# Minibinder variants against a Leptospira antibiotic biosynthesis monooxygenase

The target was antibiotic biosynthesis monooxygenase from Leptospira.

Target sequence: MFQNENENKDVPSELIVEWAPFTLSEGKDENLLLNASTVLQSDFLSKQEGFIRRELLKGPDNRWVDLVYWKNKEAAEKAMENASVSSACSQYFNLMTEADHNNPGEGVSLFTAKRIYN

Starting binder sequence: SKKEREAKKQLLNFLKYYEGYLVRKLKDPKDKRDFKKAVKDLKSGKSDDVPLVLKMYKAILKQ

A model of the two together, with the target as the first chain:
């Protein structure tokens, strides 16, 4: 069966995983976070060009990870630009403690997905 | 103004999470210091210049 010749062209995009760990602020109810997360999804993330998938993960000690999959880095960074002026994003971020920006293990990082196993 | 306070709140809430990423994207140590100072001044109330920080941040993303 003959294959399309396009297989030799450079692929300009790589799947980007946004790794967004945070701590829910003391005194904030988990249900407040889950409700704000649902609003964030419907009002913001679902409308962003290049959004693929999202998982909100609960860890120990009131730590969480928002895991977001983007078509490419350009999409992820354009969504960041839009997030800085978004009310839905602001209401969601308001529930978190501020990351220690001197600690690369805190706050947002972008990763390129190199292998996906299903 | 109410609109200005809301914009500042939105930007500061965003920076809680993204400032580190933006700083790491910058290559020049002088640019890192300038951005960190602009954010610090906004957080402390020394500055209310949200458009400046937005302009700096957009420039960082174009690098």
């Amino acid at each position: 069966m003959f294959q399309n010749e396009n297989e030799n062209k450079d692929v300009p995009s790589e799947l980007i995983v946004e790794w967004a760990p945070f701590t829910l602020s003391e005194g904030k109810d988990e249900n407040l976070l889950l409700n704000a997360s649902t609003v964030l999804q419907s009002d913001f993330l679902s409308k962003q060009e290049g959004f693929i998938r999202r998982e909100l993960l609960k860890g120990p000690d009131n730590r969480w990870v928002d895991l977001v999959y983007w078509k490419n880095k350009e999409a992820a960074e354009k969504a960041m630009e839009n997030a800085s002026v978004s009310s839905a994003c602001s209401q969601y971020f308001n529930l978190m403690t501020e990351a220690d920006h001197n600690n690369p293990g805190e706050g947002v990082s972008l990763f390129t997905a190199k292998r996906i196993y299903n | 103004s109410k609109k200005e306070r809301e914009a500042k709140k939105q930007l500061l809430n965003f920076l809680k999470y993204y400032e580190g990423y933006l700083v790491r994207k910058l290559k020049d140590p002088k640019d890192k210091r300038d951005f960190k100072k602009a954010v610090k001044d906004l957080k402390s109330g020394k500055s209310d210049d949200v458009p400046l920080v937005l302009k700096m941040y957009k420039a960082i993303l174009k690098q």

All structures and changes in binding were predicted computationally rather than measured.

## Q10I + D31E

The Q10I + D31E mutant was predicted to stabilize the complex and became the parent sequence. In binder helix 1, Q10 had rested against target S90, whereas isoleucine also reached V85, S86 and S87. Binder position 31, in helix 2, made no lasting target contact with either side chain. Broader packing by the nonpolar I10 was the likelier cause, although the two changes were not separated.

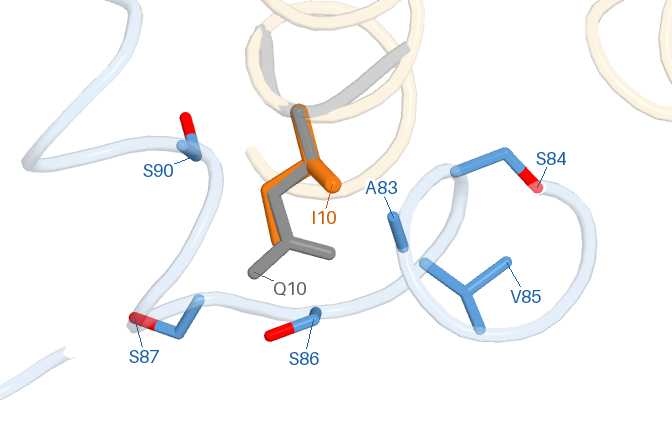
Q10I, with the old side chain in gray, the new one in orange, and target residues including V85, S86, S87 and S90 in blue. Throughout, dashed lines are the polar contacts of just the one model drawn; a bond that most other predictions lack is treated as absent in the text.

## I10Q + N13I

With I10Q + N13I, predicted binding was greatly reduced, and the parent sequence was kept. The restored glutamine only grazed target S84 to S87 and S90. One helical turn along, binder N13 had hydrogen bonded to the side chain and backbone of target S90. Isoleucine lay against S90, F93 and N94 but could form neither bond, and binder F14 lost contact with target F93. Both changes may have loosened the hold around S90.

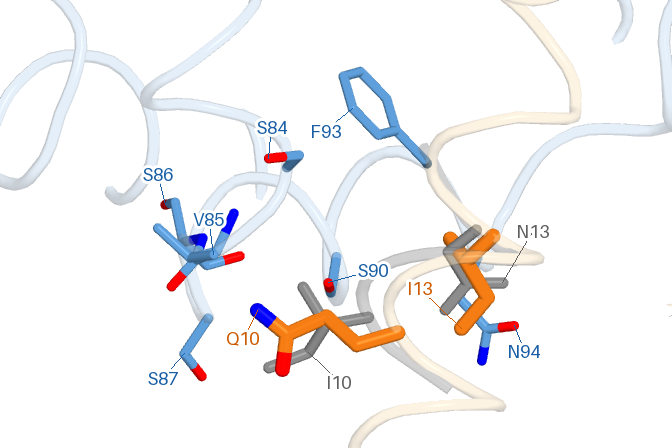
I10Q + N13I beside target V85, S90, F93 and N94.

## G20T

G20T left predicted binding essentially unchanged and was not retained. The backbone of this helix 1 glycine had hydrogen bonded to target H101, while threonine instead leaned against H101 and G107. Binder Y17 also lost its bonds to the backbone of target A20 and P21. The added packing may have offset these losses.

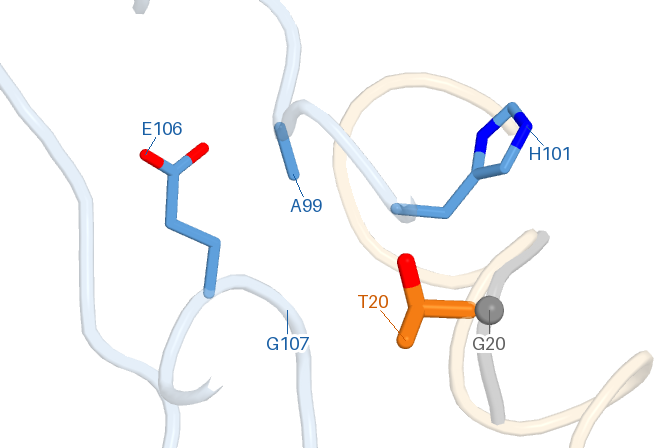
G20T near target H101 and G107.

## R24N

The R24N mutant was expected to bind about as well as the parent sequence and was set aside. In helix 1, R24 had hydrogen bonded to the backbone of target V108. The shorter asparagine had no persistent partner on the target, while binder Y21 gained packing against target E77. The arginine's bond therefore appeared dispensable.

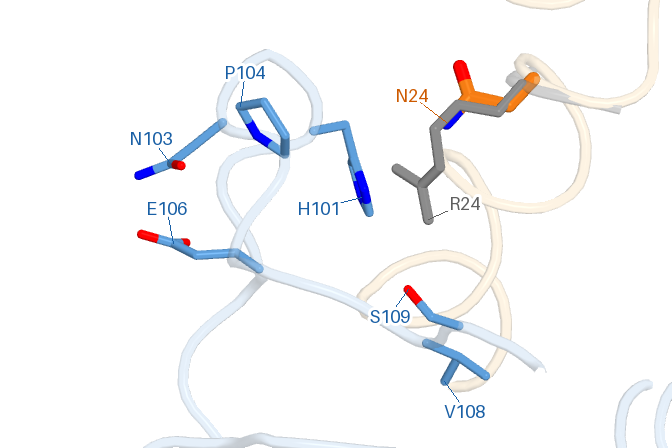
R24N with target P104, E106 and V108.

## Y18R

Y18R was predicted to destabilize the complex and was dropped. Binder Y18, in helix 1, had hydrogen bonded to target E18 while nestling against M80, F93 and V108. Arginine formed a salt bridge with E18 and still met M80 and V108, but lost F93. This suggested that a charge pair could not replace an aromatic ring in such nonpolar surroundings.

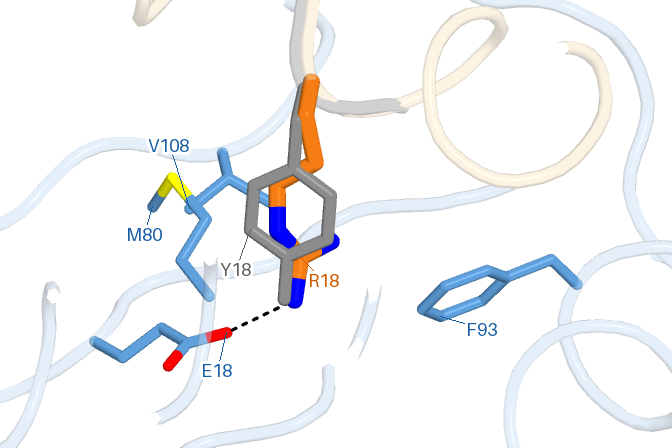
Y18R among target E18, M80, F93 and V108.

## N13V + K58E

Combining N13V + K58E gave what was expected to be a weaker binder, so neither change was kept. Like isoleucine, valine at binder position 13 contacted target S90, F93 and N94 without hydrogen bonding to S90, and binder F14 again parted from F93. In helix 3, K58 had lain against target E81, and glutamate placed a like charge beside it. Lost hydrogen bonds, repulsion or both could have been responsible.

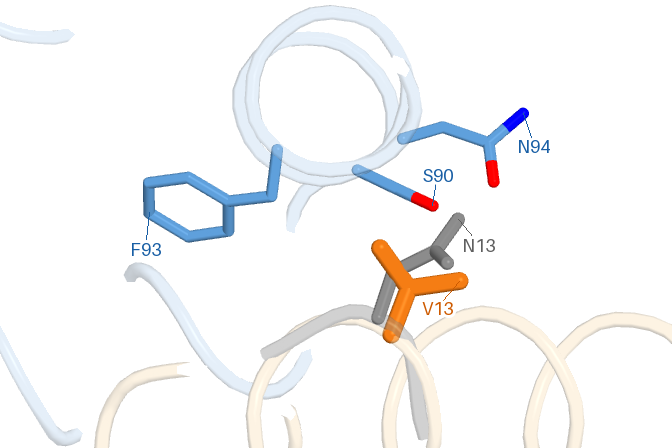
N13V next to target S90, F93 and N94.

## I10D + R24Y

For I10D + R24Y, predicted binding was reduced, and the parent sequence stood. Aspartate hydrogen bonded to target S90 but gave up the contacts with V85, S86 and S87. Tyrosine lost the arginine's bond to target V108 and found no stable replacement, while binder Y17 disengaged from target A20. Poorer packing at position 10 was a plausible contributor, but its effect was not isolated.

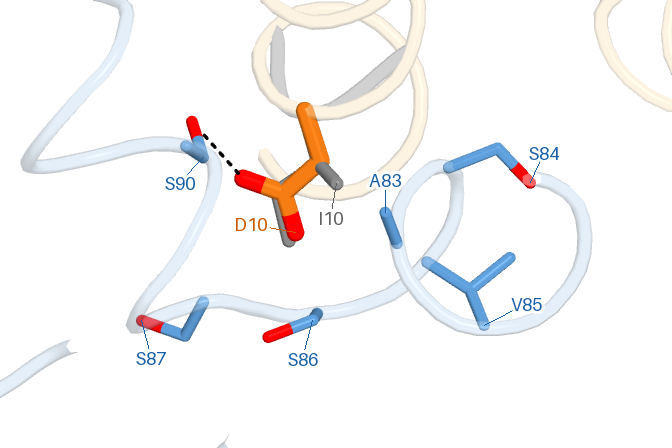
I10D alongside target V85, S86, S87 and S90.

## Y21T + R24Q

The Y21T + R24Q mutant was expected to be a much weaker binder and was discarded. In helix 1, Y21 had hydrogen bonded to target E77 and covered M80 and L110. Threonine exchanged all of this for a bond to the backbone of target V108, which lost its bonds to binder positions 17 and 24. Q24 merely brushed target P104, and binder L61 lost contact with target E77. Because R24N had been tolerated, removal of the tyrosine seemed the more probable cause.

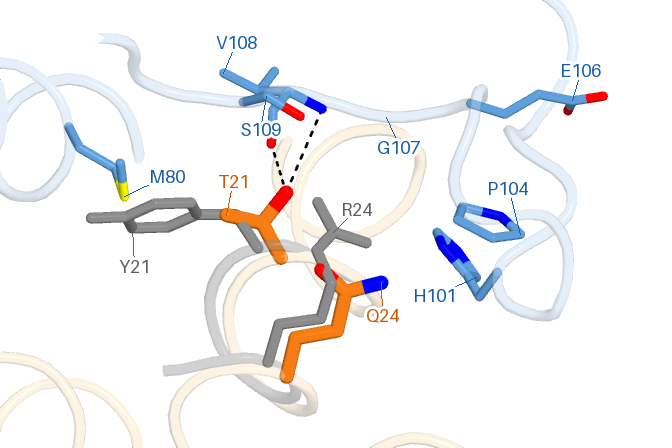
Y21T + R24Q with target M80, P104 and V108.

## E19Q

E19Q had no appreciable effect on predicted binding and was not carried forward. In helix 1, E19 had touched target H101 and sat near the like charge of target E98. Glutamine removed that repulsion and hydrogen bonded to H101, but binder Y17 lost contacts with target P21 and G107. The gains and losses may have cancelled.

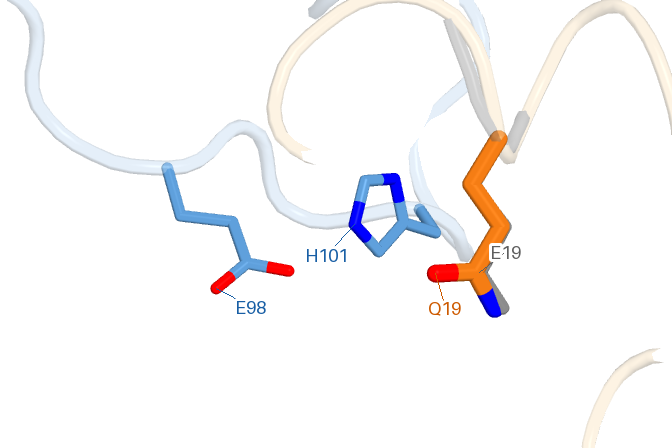
E19Q beside target E98 and H101.

## R24I

Predicted binding of the R24I mutant was reduced, so arginine stayed. Isoleucine made no sustained target contact, the bond to target V108 disappeared, and binder Y17 no longer met target G107. Asparagine had lost the same bond without penalty, so the contacts did not readily explain the result. A nonpolar, β-branched side chain may have suited this helical position poorly.

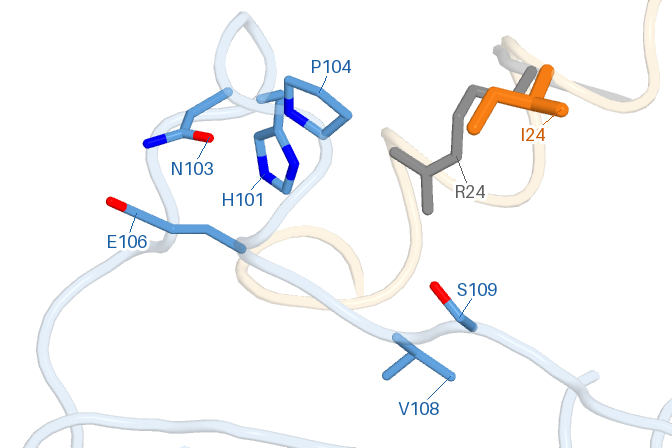
R24I near target P104, E106 and V108.

## Y21W + K36H

Together, Y21W + K36H were predicted to destabilize the complex and were not adopted. Tryptophan preserved the packing against target M80 and L110 but not the hydrogen bond to E77, and binder L61 lost contact with target E81. Binder position 36, in helix 2, only skimmed the target, at N102 before and H101 after. As with Y21T, the result hinted that the tyrosine hydroxyl mattered, although neither change at position 21 was made alone.

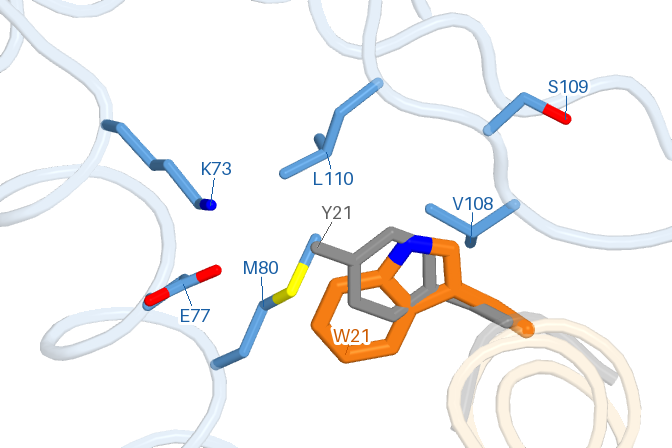
Y21W among target E77, M80 and L110.

## I10V

With I10V, predicted binding stayed about level, and isoleucine was retained. The smaller valine still met target V85, S86 and S90 but fell short of S87. Elsewhere, binder K58 gained a salt bridge with target E81, and binder Y17 lost its contacts with target P21. Either branched nonpolar side chain appeared adequate here.

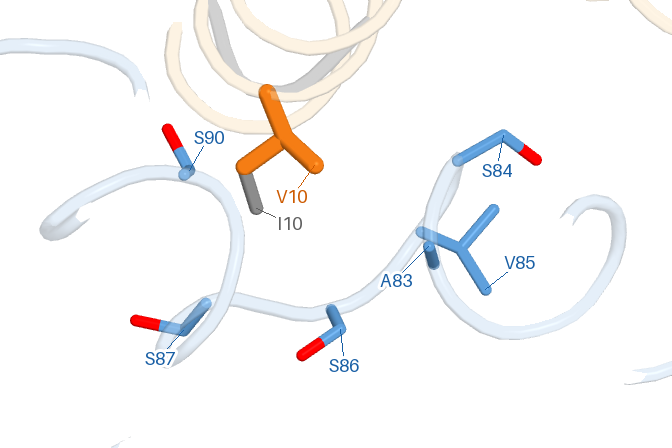
I10V beside target V85, S86, S87 and S90.

## Y17N

Y17N improved predicted binding and entered the parent sequence. This helix 1 tyrosine had hydrogen bonded to the backbone of target A20 and P21, and had contacted both residues along with F22, F93, M96, G107 and V108. Asparagine kept only the bond between its own backbone and that of V108. Binder N13 gained a hydrogen bond to target N94, while binder K16 lost contact with target T97. The contacts alone did not account for the gain. The bulky ring may have crowded the site despite its many interactions.

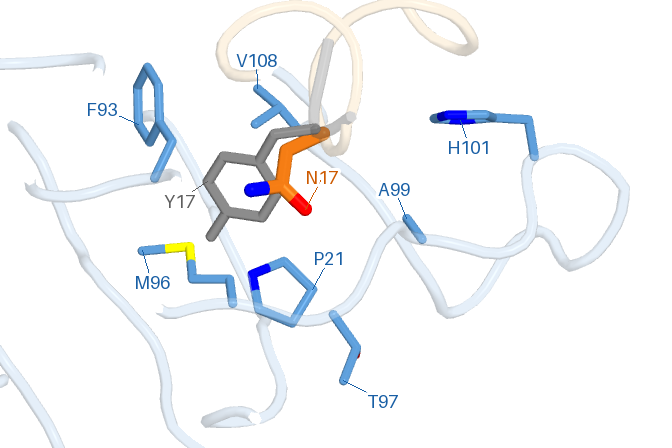
Y17N with target P21, F93, M96 and V108.

## Y57I

The Y57I mutant was expected to be a stronger binder and replaced the parent sequence. In helix 3, Y57 had lain against target E81 and S84, hydrogen bonding to S84 and the E81 backbone. Isoleucine made only glancing contact with S84, but binder L61 now reached target M80. Removing the ring may have let helix 3 settle against this nonpolar residue.

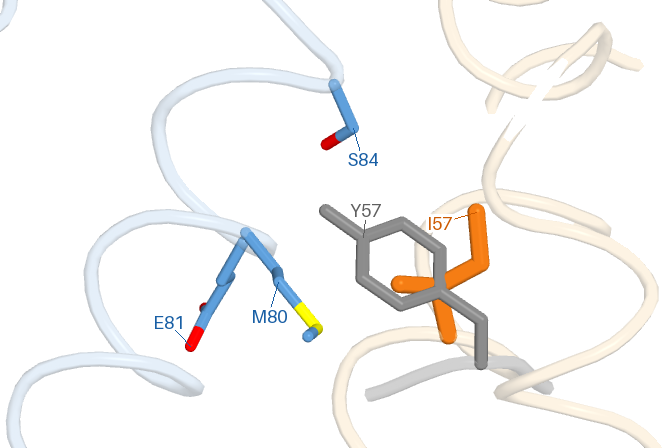
Y57I next to target M80, E81 and S84.

## N17Q

After N17Q, predicted binding was effectively unchanged, and asparagine remained. Glutamine preserved the backbone bond to target V108, and its longer side chain added contacts with M96 and V108. As with tyrosine, more contact at this position did not translate into a better prediction.

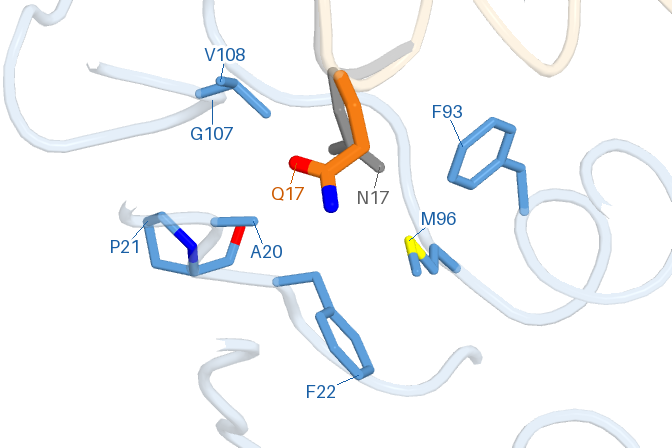
N17Q near target F93, M96 and V108.

## I10V + K43R

The I10V + K43R pair was predicted neither to stabilize nor to destabilize the complex appreciably, and the parent sequence was kept. Valine again lost only target S87 from its contacts. In binder helix 2, arginine maintained the salt bridge that K43 had made with target E98 and added some packing against it. Both changes conserved the local chemistry, which probably explained the neutral result.

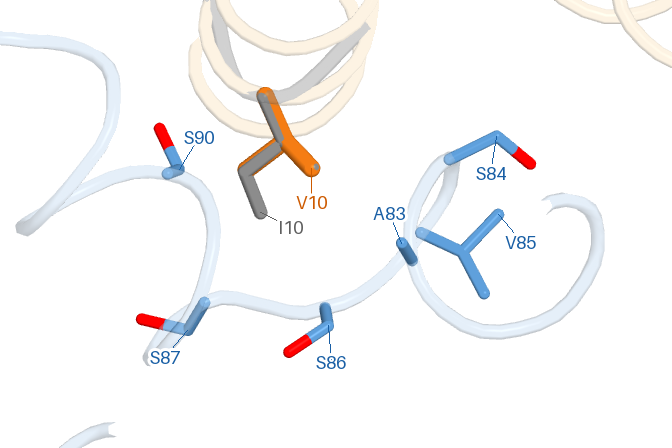
I10V with target V85, S86, S87 and S90.

## Q10I + Y17N + D31E + Y57I

The best design carried Q10I + Y17N + D31E + Y57I. It was expected to be a far stronger binder than the starting sequence, and its interface was modelled with confidence.

Final binder sequence: SKKEREAKKILLNFLKNYEGYLVRKLKDPKEKRDFKKAVKDLKSGKSDDVPLVLKMIKAILKQ

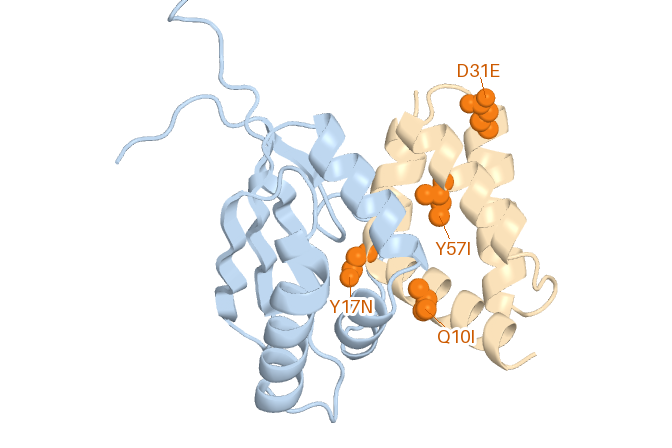
The whole final complex, with the target in pale blue, the binder in pale orange, and the side chains changed from the start as orange spheres.

The predictions favored an interface carried mainly by binder helix 1. Position 10 was best served by isoleucine or valine against target V85, S86 and S90, and position 13 by an asparagine bonding to S90 and N94. Tyrosine was preferred at binder positions 18 and 21, where each ring met target M80 and the hydroxyls could bond to target E18 and E77, respectively. Binder F14, in the same nonpolar patch, and K16, bonded to the target backbone at F93, N94 and M96, also made extensive contacts but were never varied.

Smaller side chains were favored over tyrosine at two binder sites: asparagine or glutamine at 17 and isoleucine at 57. Lysine or arginine at 43 suited target E98, and position 24 accepted arginine or asparagine.

The predictions argued against arginine at binder position 18 and isoleucine at 24. With less certainty, because the changes came in pairs, they also disfavored glutamine or aspartate at 10, branched nonpolar residues at 13, threonine or tryptophan at 21, and a negative charge at 58 beside target E81.